Substitutions in a three-helix minibinder against a phosphopantetheine–protein transferase-like protein

The target is a phosphopantetheine–protein transferase-like protein from Anaeroplasma, possibly one domain of a longer chain. The surface the binder covers is mixed: greasy patches lie close to lysines, acidic side chains and exposed backbone, and much of it is built from loops and helix ends. Enzymes of this family typically attach the phosphopantetheine arm of coenzyme A to carrier proteins.

Target sequence: MITLYIYTTDQVKEVELPKNLDEHCNKYTHSVTKSLSRYSYYLLQGKLAKSGYDPKLITFDAKGKGTHPHISFSLSHSKDYIVIAISEASVGVDVEEIVIDEKLNLAAKILTDEEYEIFDRKLDKNGYLTEKWTLKEAFGKFLGIGLTNSVLMTTVEGFSLNVKGAVVSVYPKQPVKMYYNEREIS
Starting binder sequence: MKKNKDLSPEEREANRRFMKWAIAKYIEAAMSKEAEKALKKLYKEAEEDKLEAEDFIDKLARIS

In silico complex, binder last:
């Protein structure tokens, strides 16, 4: 089972973090991203602590991927959203606003041939593209290799949810318990 | 995939907008000034119609 927490970014504020999380988040060069990352880890560490997992055990690899030895998590943020996925098994999450123009010739580059046939027939092409992009980003996070051509050419079997103006995607495909600003929506 | 020169004005703008959007996400996530600088150069290439769609993902992946 995957637990998915969705937050709106209007609640982001300055927070205090444990040393390991503080040092990681302060590496971001972009101040808005730093604030979003700090608040995301503030929320995450609170959820982990309540579940009996010590947030001080989180470490970061050279690419900035955070891991805990006893629980898996994935973080993503966009302009309007923060998303946190927590699972006993590996998990990836991604969120993006639906801003992709439906006239994109790049759809053939980021979609498999089968996905492109569906895309070509869709009325909501921007929604479909955003869903597939976020699924592939979530899959790349799950694998720990990021977005590559091999990831893009995979039909990703995950879970996607439309929220106002955005898509949230989670990999792998499992039952998902969902919270929106701390209110259960699943 | 069509080259930029073979696209309609609307198609070129759509591709440019998407590539700029995607690159900007990576710029915002940069954790070093070297990565940020390389990504900003790629963004400028996209903005100036110097970035072909067929090269976009590979160049982005190499920097990030």
């Amino acid at each position: 089972m995957i637990t998915l927490y969705i937050y709106t970014t209007d609640q982001v504020k300055e927070v205090e973090l444990p040393k390991n999380l503080d040092e990681h988040c302060n590496k971001y060069t972009h101040s808005v991203t730093k604030s979003l990352s700090r608040y995301s880890y503030y929320l995450l560490q609170g959820k982990l602590a309540k579940s009996g997992y010590d947030p001080k055990l989180i470490t970061f690899d050279a690419k900035g991927k955070g891991t805990h030895p006893h629980i898996s998590f994935s973080l993503s943020h966009s302009k309007d959203y923060i998303v946190i996925a927590i699972s006993e098994a590996s998990v990836g999450v991604d969120v993006e606003e639906i801003v992709i123009d439906e006239k994109l010739n790049l759809a053939a580059k980021i979609l498999t041939d089968e996905e492109y046939e569906i895309f070509d027939r869709k009325l909501d092409k921007n929604g479909y593209l955003t869903e597939k992009w976020t699924l592939k980003e979530a899959f790349g996070k799950f694998l720990g290799i990021g977005l590559t051509n091999s990831v893009l050419m995979t039909t990703v079997e995950g879970f996607s949810l439309n929220v106002k103006g955005a898509v949230v995607s989670v990999y792998p495909k499992q039952p998902v318990k969902m919270y929106y600003n701390e209110r259960e929506i699943s | 995939m069509k080259k930029n020169k073979d696209l309609s004005p609307e198609e070129r703008e759509a591709n440019r907008r998407f590539m700029k959007w995607a690159i900007a996400k990576y710029i915002e996530a940069a954790m070093s000034k070297e990565a940020e600088k390389a990504l900003k150069k790629l963004y400028k290439e996209a903005e100036e119609d110097k970035l072909e769609a067929e090269d976009f993902i590979d160049k982005l992946a190499r920097i990030s």

The binder has 64 residues. Its first helix runs through the middle of the modelled interface. There, binder Phe18 and Trp21 sit among the target's Ile100, Leu104, Leu106 and Trp133, while binder Arg17 and Lys25 form salt bridges with target Asp101 and Glu96. The loop after that helix lies near target His24, Lys27 and Tyr28. The third helix faces target Leu106, Asn149 and Leu152. Both the structures and the verdicts below come from computation; no binding has been measured. Each round compares a variant with the working design, the best found up to that point.

Round 1 makes the substitution Ala53→Tyr. Ala53 sits on the binder's third helix, its small side chain against target Leu106. For the Ala53→Tyr variant, predicted affinity for the target relative to the working design stays level, and the working design is kept. Tyr53 now lies against target Lys109 instead. Nearby, binder Asn15 gives up its hydrogen bond to the backbone of target Asn105 and touches Lys109. The larger ring's new contact probably offsets what is lost around it.

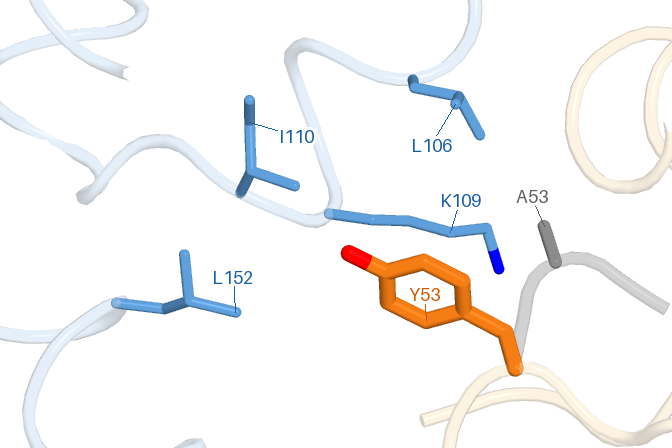
Ala53→Tyr with target Leu106, Lys109, Ile110 and Leu152; the old side chain is gray, the new one orange and the target's residues blue. Dashes in these pictures mark polar contacts in a single prediction; the text goes by what most predictions agree on, which may be fewer bonds.

Round 2 makes the substitution Glu28→Phe, near the end of the first helix. Glu28 rests on target His30, and its backbone hydrogen-bonds to target Thr33. The binder bearing Glu28→Phe is predicted to engage the target as tightly as the working design does, so the working design stands. Phe28 keeps the contact with His30 and the backbone bond to Thr33. That bond does not depend on the side chain, which may be why an acid and an aromatic ring come out alike.

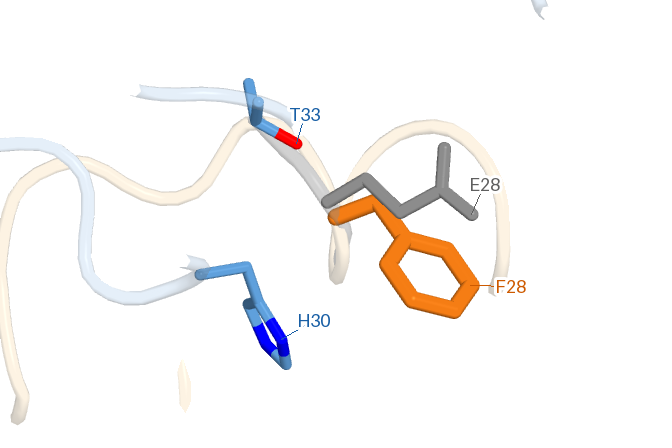
Glu28→Phe with target His30 and Thr33.

Round 3 makes the substitution Tyr26→Gln. Tyr26, also on the first helix, lightly touches target Glu137 and Leu147. Once Tyr26→Gln is made, the binder is predicted to grip the target much more loosely than the working design does, and the substitution is dropped. The model gives no reliable placement for this variant, so its contacts cannot be read. Glutamine is polar but has no aromatic ring, and the loss of that ring is a plausible cause.

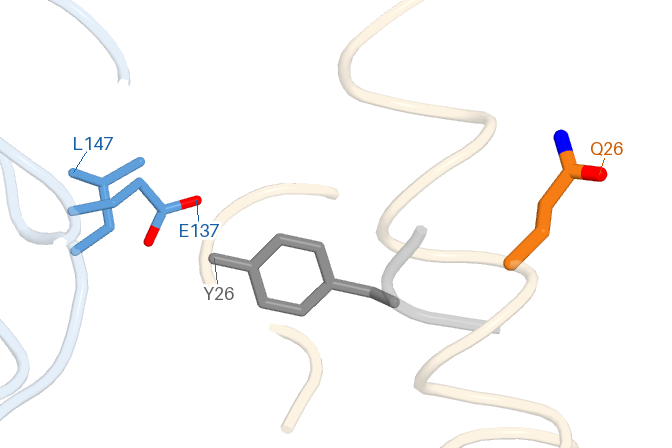
Tyr26→Gln with target Glu137 and Leu147, the variant laid onto the earlier design's pose.

Round 4 pairs Asn15→Ser on the first helix with Glu36→Asp on the second. Asn15 lies against target Asn105 and Leu106 and hydrogen-bonds to the backbone of Asn105; Glu36 hydrogen-bonds to target Thr29. For the Asn15→Ser, Glu36→Asp variant, predicted affinity for the target relative to the working design falls, and neither change is kept. Ser15 only grazes target Leu104, and Asp36 has no lasting partner on the target. Both new side chains are shorter, which probably limits their reach, but the round cannot say which one costs more.

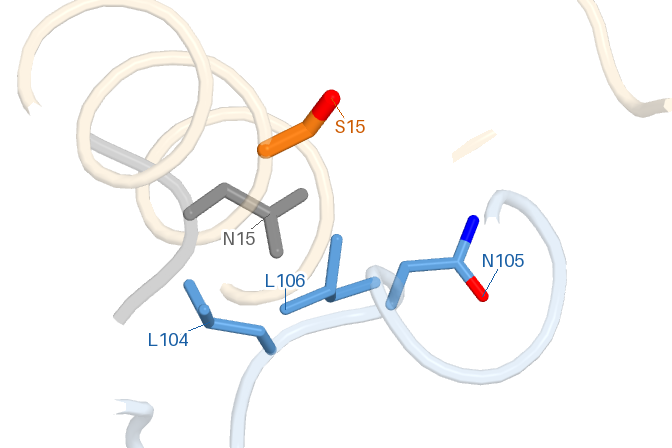
Asn15→Ser with target Leu104, Asn105 and Leu106.

Round 5 pairs Glu11→Ile with Tyr26→Met, both on the first helix. Glu11 makes slight contact with target Lys103 and Asn105, and Tyr26 does the same with Glu137 and Leu147. The binder bearing Glu11→Ile and Tyr26→Met is predicted to engage the target less tightly than the working design does, which therefore stays in place. Ile11 settles against Asn105, but Met26 holds nothing steadily, and binder Asp58 loses its hydrogen bond to target Asn149. Methionine is greasy but not aromatic, so the result is consistent with a need for the tyrosine, although the change at position 11 may contribute.

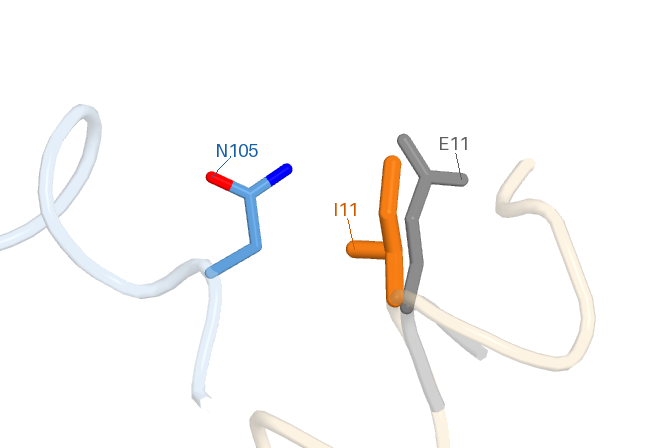
Glu11→Ile with target Asn105, the old binder laid onto the new pose.

Round 6 makes the substitution Met31→Gln, in the loop between the first two helices. Met31 lies against target His24, Lys27 and Tyr28. Once Met31→Gln is made, the binder is predicted to grip the target more tightly than the working design does, and the variant becomes the new working design. Gln31 still rests on Lys27 and Tyr28. Binder Tyr26 also gains a hydrogen bond to target Glu137, and binder Phe56 and Ile57 now meet Leu106 and Lys109. An uncharged polar side chain probably suits this polar neighborhood better than a greasy one.

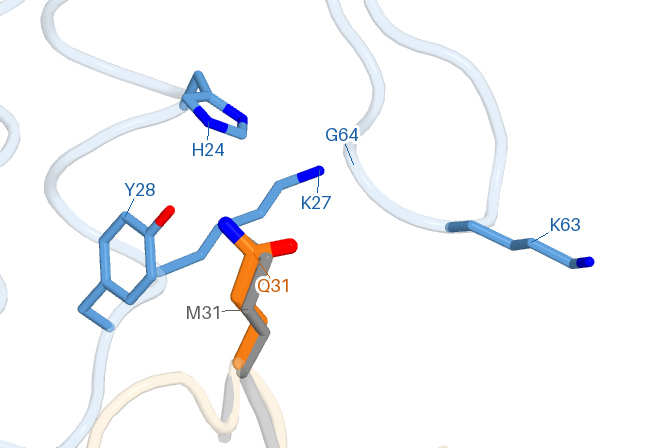
Met31→Gln with target His24, Lys27, Tyr28, Lys63 and Gly64.

Round 7 returns to the same loop position with Gln31→Asp. Gln31 touches target Lys27 and Tyr28. For the Gln31→Asp variant, predicted affinity for the target relative to the working design falls sharply, and glutamine stays. Asp31 reaches Tyr28 but no longer Lys27, and binder Leu7 and Asn15 lose contacts with Asn105. An acid near a lysine might look favorable, so charge alone does not explain the drop; the shorter side chain's lost contact may matter more.

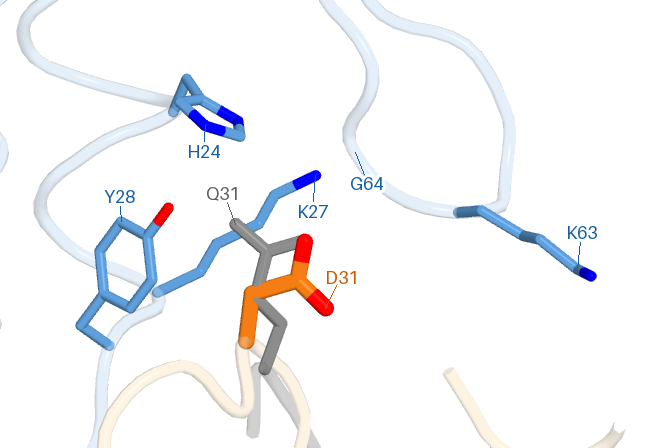
Gln31→Asp with target His24, Lys27, Tyr28, Lys63 and Gly64.

Round 8 makes the substitution Ala53→Val on the third helix, where Ala53 rests against target Leu106. The binder bearing Ala53→Val is predicted to engage the target much less tightly than the working design does, and alanine is retained. Val53 meets Lys109 rather than Leu106, and binder Phe56 also loses Leu106. Size alone is not the answer, since the bulkier tyrosine held level here in the original background. The contacts leave the size of this drop unexplained.

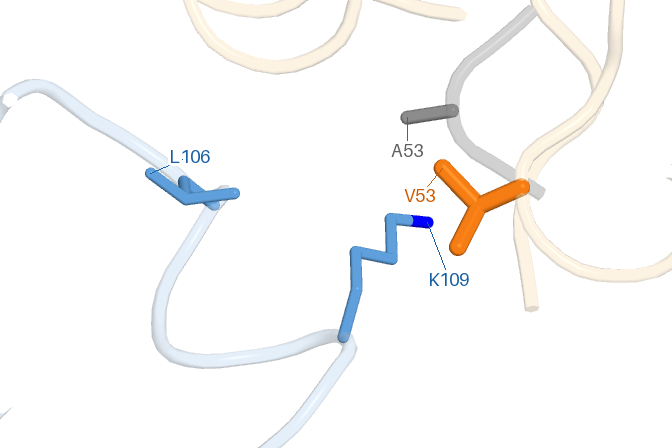
Ala53→Val with target Leu106 and Lys109.

Round 9 makes the substitution Met1→Gln at the start of the chain. Met1 lies against target Leu106 and Lys109. Once Met1→Gln is made, the binder is predicted to grip the target about as tightly as the working design does, so the methionine remains. Gln1 keeps Lys109 but loses Leu106. This edge of the interface seems to accept either a greasy or a polar side chain.

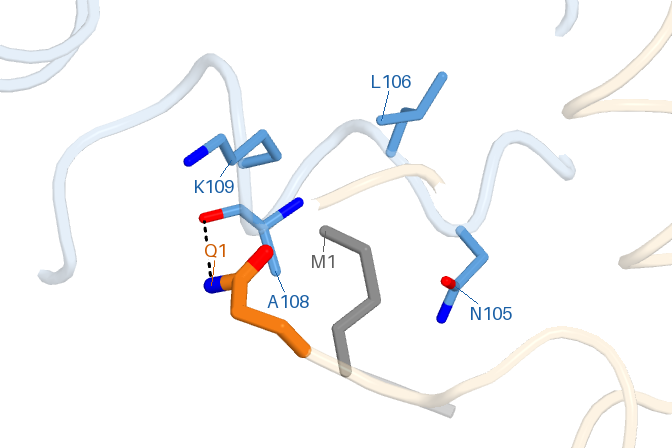
Met1→Gln with target Asn105, Leu106, Ala108 and Lys109.

Round 10 pairs Lys25→Arg on the first helix with Ala61→Ser on the third. Lys25 forms a salt bridge with target Glu96, and Ala61 lightly touches target Leu147. For the Lys25→Arg, Ala61→Ser variant, predicted affinity for the target relative to the working design rises, and both changes are carried forward. Arg25 keeps the salt bridge, lies against Glu96 and adds a hydrogen bond to the backbone of target His77. Ser61 makes only faint contact, with Leu147 and Thr148. The arginine's extra contacts are the likelier source of the gain, though the two changes were not separated.

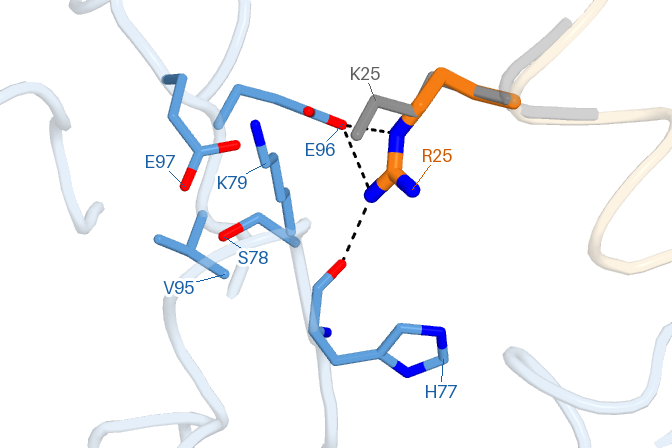
Lys25→Arg with target His77, Ser78, Lys79, Val95, Glu96 and Glu97.

Round 11 makes the substitution Ala29→Gly, at the end of the first helix. Ala29 has a slight contact with target Tyr28. The binder bearing Ala29→Gly is predicted to engage the target much less tightly than the working design does, and the alanine stays. Gly29 still brushes Tyr28 and now Thr33, while binder Ile57 loses Lys109. These small shifts do not account for so large a drop.

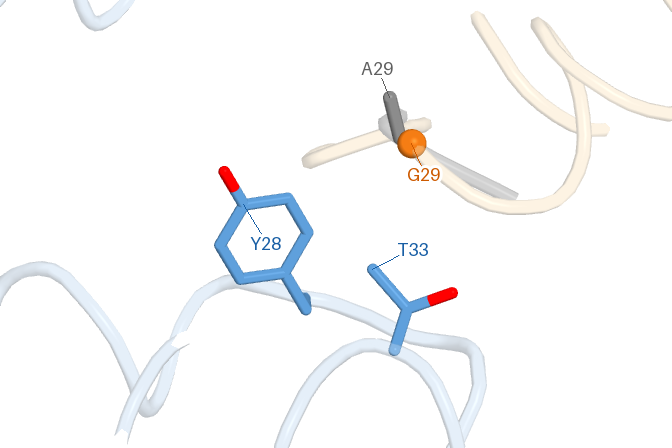
Ala29→Gly with target Tyr28 and Thr33.

Round 12 combines Ala35→Lys on the second helix, Glu54→Ala on the third and Ser64→Ile at the chain's end. Ala35 and Ser64 have no lasting contact with the target, and Glu54 makes a slight one with Lys109. Once these three substitutions are made, the binder is predicted to grip the target more tightly than the working design does, and all three are carried forward. Ile64 now lightly touches target Lys63 and Leu147, Ser61 rests on Thr148 and Met1 reaches Asn105. Lys35 still meets nothing. Ile64's greasy contact with Leu147 may help, but the gain belongs to the set.

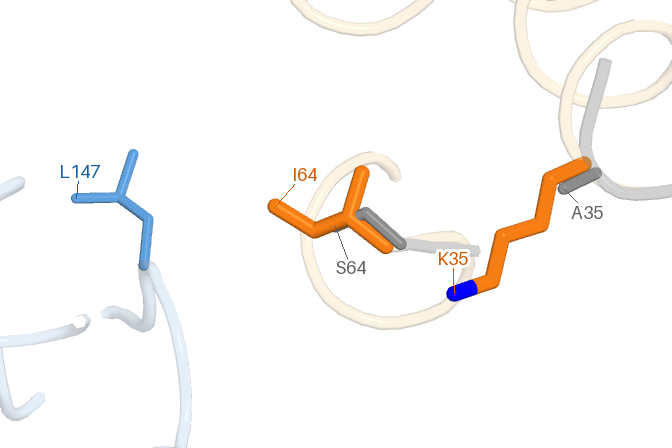
Ser64→Ile and Ala35→Lys with target Leu147.

Round 13 pairs Ala29→Gly with Asp58→Glu on the third helix. Ala29 lightly touches target Tyr28 and Thr33, and Asp58 hydrogen-bonds to target Asn149. For the Ala29→Gly, Asp58→Glu variant, predicted affinity for the target relative to the working design stays level, and neither change is adopted. Gly29 keeps the same faint contacts. Glu58 only grazes Asn149, while binder Glu10 gains a contact with Lys103. The contacts do not show why glycine costs so little here after the large drop in round 11; the background differs, and so does the partner change.

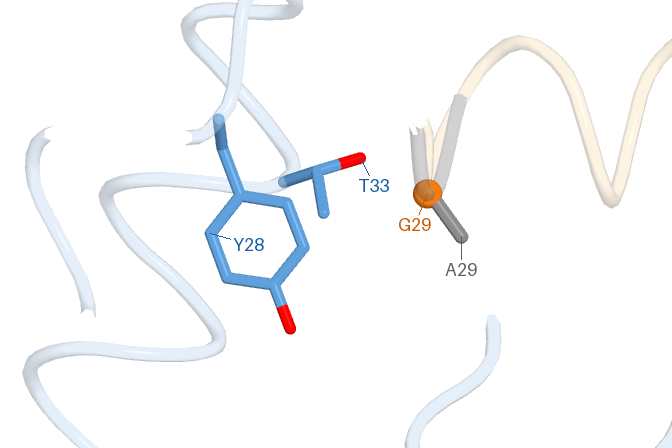
Ala29→Gly with target Tyr28 and Thr33.

Round 14 combines Arg17→Ile and Arg25→His on the first helix with Ile64→Tyr at the chain's end. Arg17 forms a salt bridge with target Asp101, Arg25 has its salt bridge with Glu96 and its bond to the backbone of His77, and Ile64 touches Lys63 and Leu147. The binder bearing all three is predicted to engage the target much less tightly than the working design does, which is left unchanged. Ile17 holds nothing on the target, and His25 keeps only a hydrogen bond to Glu96. Tyr64 does gain contacts, with Gly146 and the backbone of Leu147. The loss of two salt bridges to acidic residues is the likeliest cause, though the shares cannot be divided.

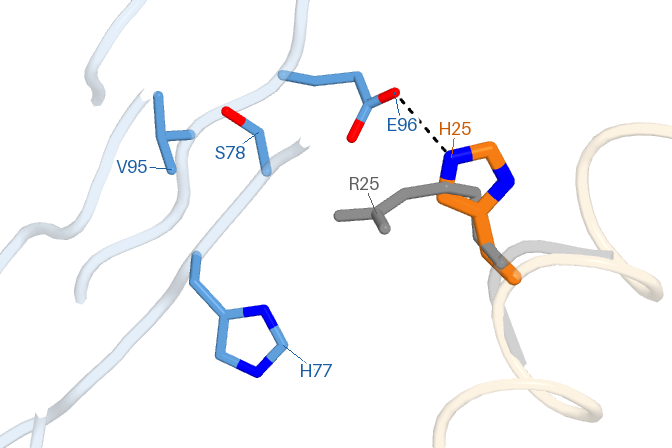
Arg25→His with target His77, Ser78, Val95 and Glu96.

Round 15 combines Leu7→Ser, Glu11→Asn and Ala22→Trp. Leu7, in the leading loop, and Glu11 both lie against target Asn105, while Ala22, on the first helix, lightly touches target Trp133. Once these substitutions are made, the binder is predicted to grip the target much more loosely than the working design does, and none is kept. Trp22 gains contacts with Trp133 and Leu147, but the whole binder shifts, Ser7 loses the target and Met1 leaves Asn105, Leu106 and Lys109. The bulk of the tryptophan may force that shift, but the other two changes could share the blame.

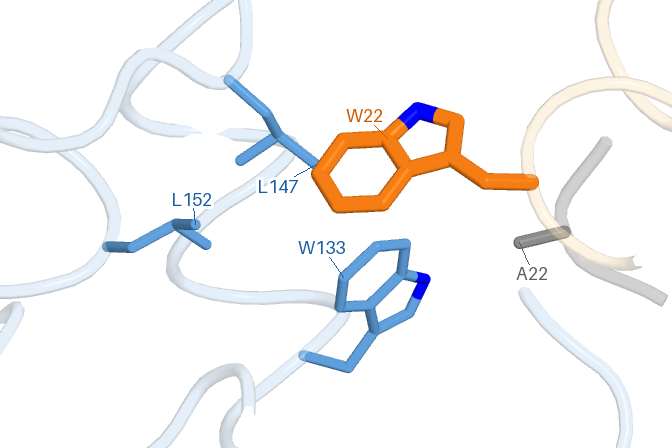
Ala22→Trp with target Trp133, Leu147 and Leu152.

Round 16 pairs Lys37→Glu on the second helix with Ala53→Gly on the third. Lys37 has no lasting contact with the target, and Ala53 rests on Leu106. For the Lys37→Glu, Ala53→Gly variant, predicted affinity for the target relative to the working design stays level, so the working design carries on. Glu37 also meets nothing, and Gly53 just grazes Leu106. Little contact is at stake at either position, which fits the small effect.

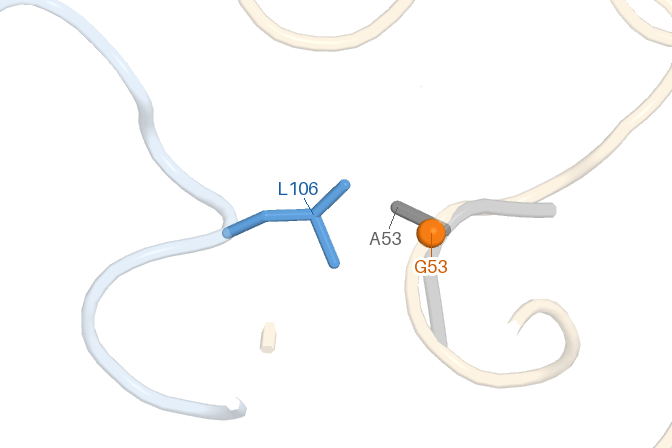
Ala53→Gly with target Leu106.

Round 17 combines Leu7→Met, Arg17→Gln and Arg25→Phe. Leu7 lies against target Asn105, Arg17 pairs with Asp101, and Arg25 pairs with Glu96 and bonds to the backbone of His77. The binder bearing these three is predicted to engage the target much less tightly than the working design does, and all are dropped. The model does not place this variant reliably, so no new contacts can be described. Two positive charges that face acids are gone, a likely but unisolated cause.

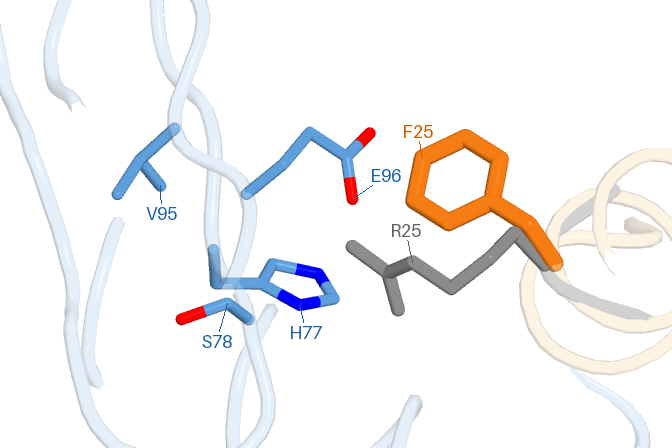
Arg25→Phe with target His77, Ser78, Val95 and Glu96.

The best design overall is therefore the one from round 12. It differs from the start by Lys25→Arg, Met31→Gln, Ala35→Lys, Glu54→Ala, Ala61→Ser and Ser64→Ile, and its predicted affinity is far better than the starting design's.

Final binder sequence: MKKNKDLSPEEREANRRFMKWAIARYIEAAQSKEKEKALKKLYKEAEEDKLEAADFIDKLSRII

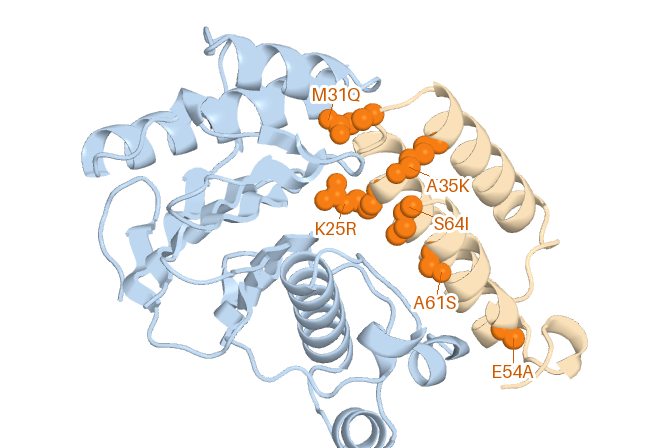
The whole final complex, target pale blue and binder pale orange, with the side chains that differ from the start as orange spheres.

What the predictions favor for this target is a first helix that matches charge to charge and keeps its aromatic residues. Position 25 wants a long, positively charged side chain facing target Glu96. Arginine came with a gain there, and histidine and phenylalanine with large losses, always alongside other changes. Position 17 likewise seems to want its arginine opposite Asp101, though both replacements came in groups. Position 26 favors tyrosine: glutamine alone was much worse, and methionine was worse in company. Phe18 and Trp21 fill the greasy patch around Ile100, Leu104, Leu106 and Trp133 in the model, but neither was ever varied, so their importance is only inferred.

In the loop, position 31 favors glutamine over both methionine and aspartate, which points to a neutral polar side chain long enough to reach Lys27. Near Asn105, asparagine at position 15 and leucine at position 7 look worth keeping, although each was replaced only in combination. Position 53 tolerates tyrosine, and glycine in a pair, but not valine, so no simple rule of size applies. Positions 1 and 28 are forgiving in the single changes tried, while glycine at position 29 gave conflicting results. The predictions advise against removing the positive charges that face Glu96 and Asp101, replacing Tyr26, or putting an acid at position 31. They also urge caution about adding bulk at position 22, where a tryptophan, with two other changes, came with a shift of the whole binder.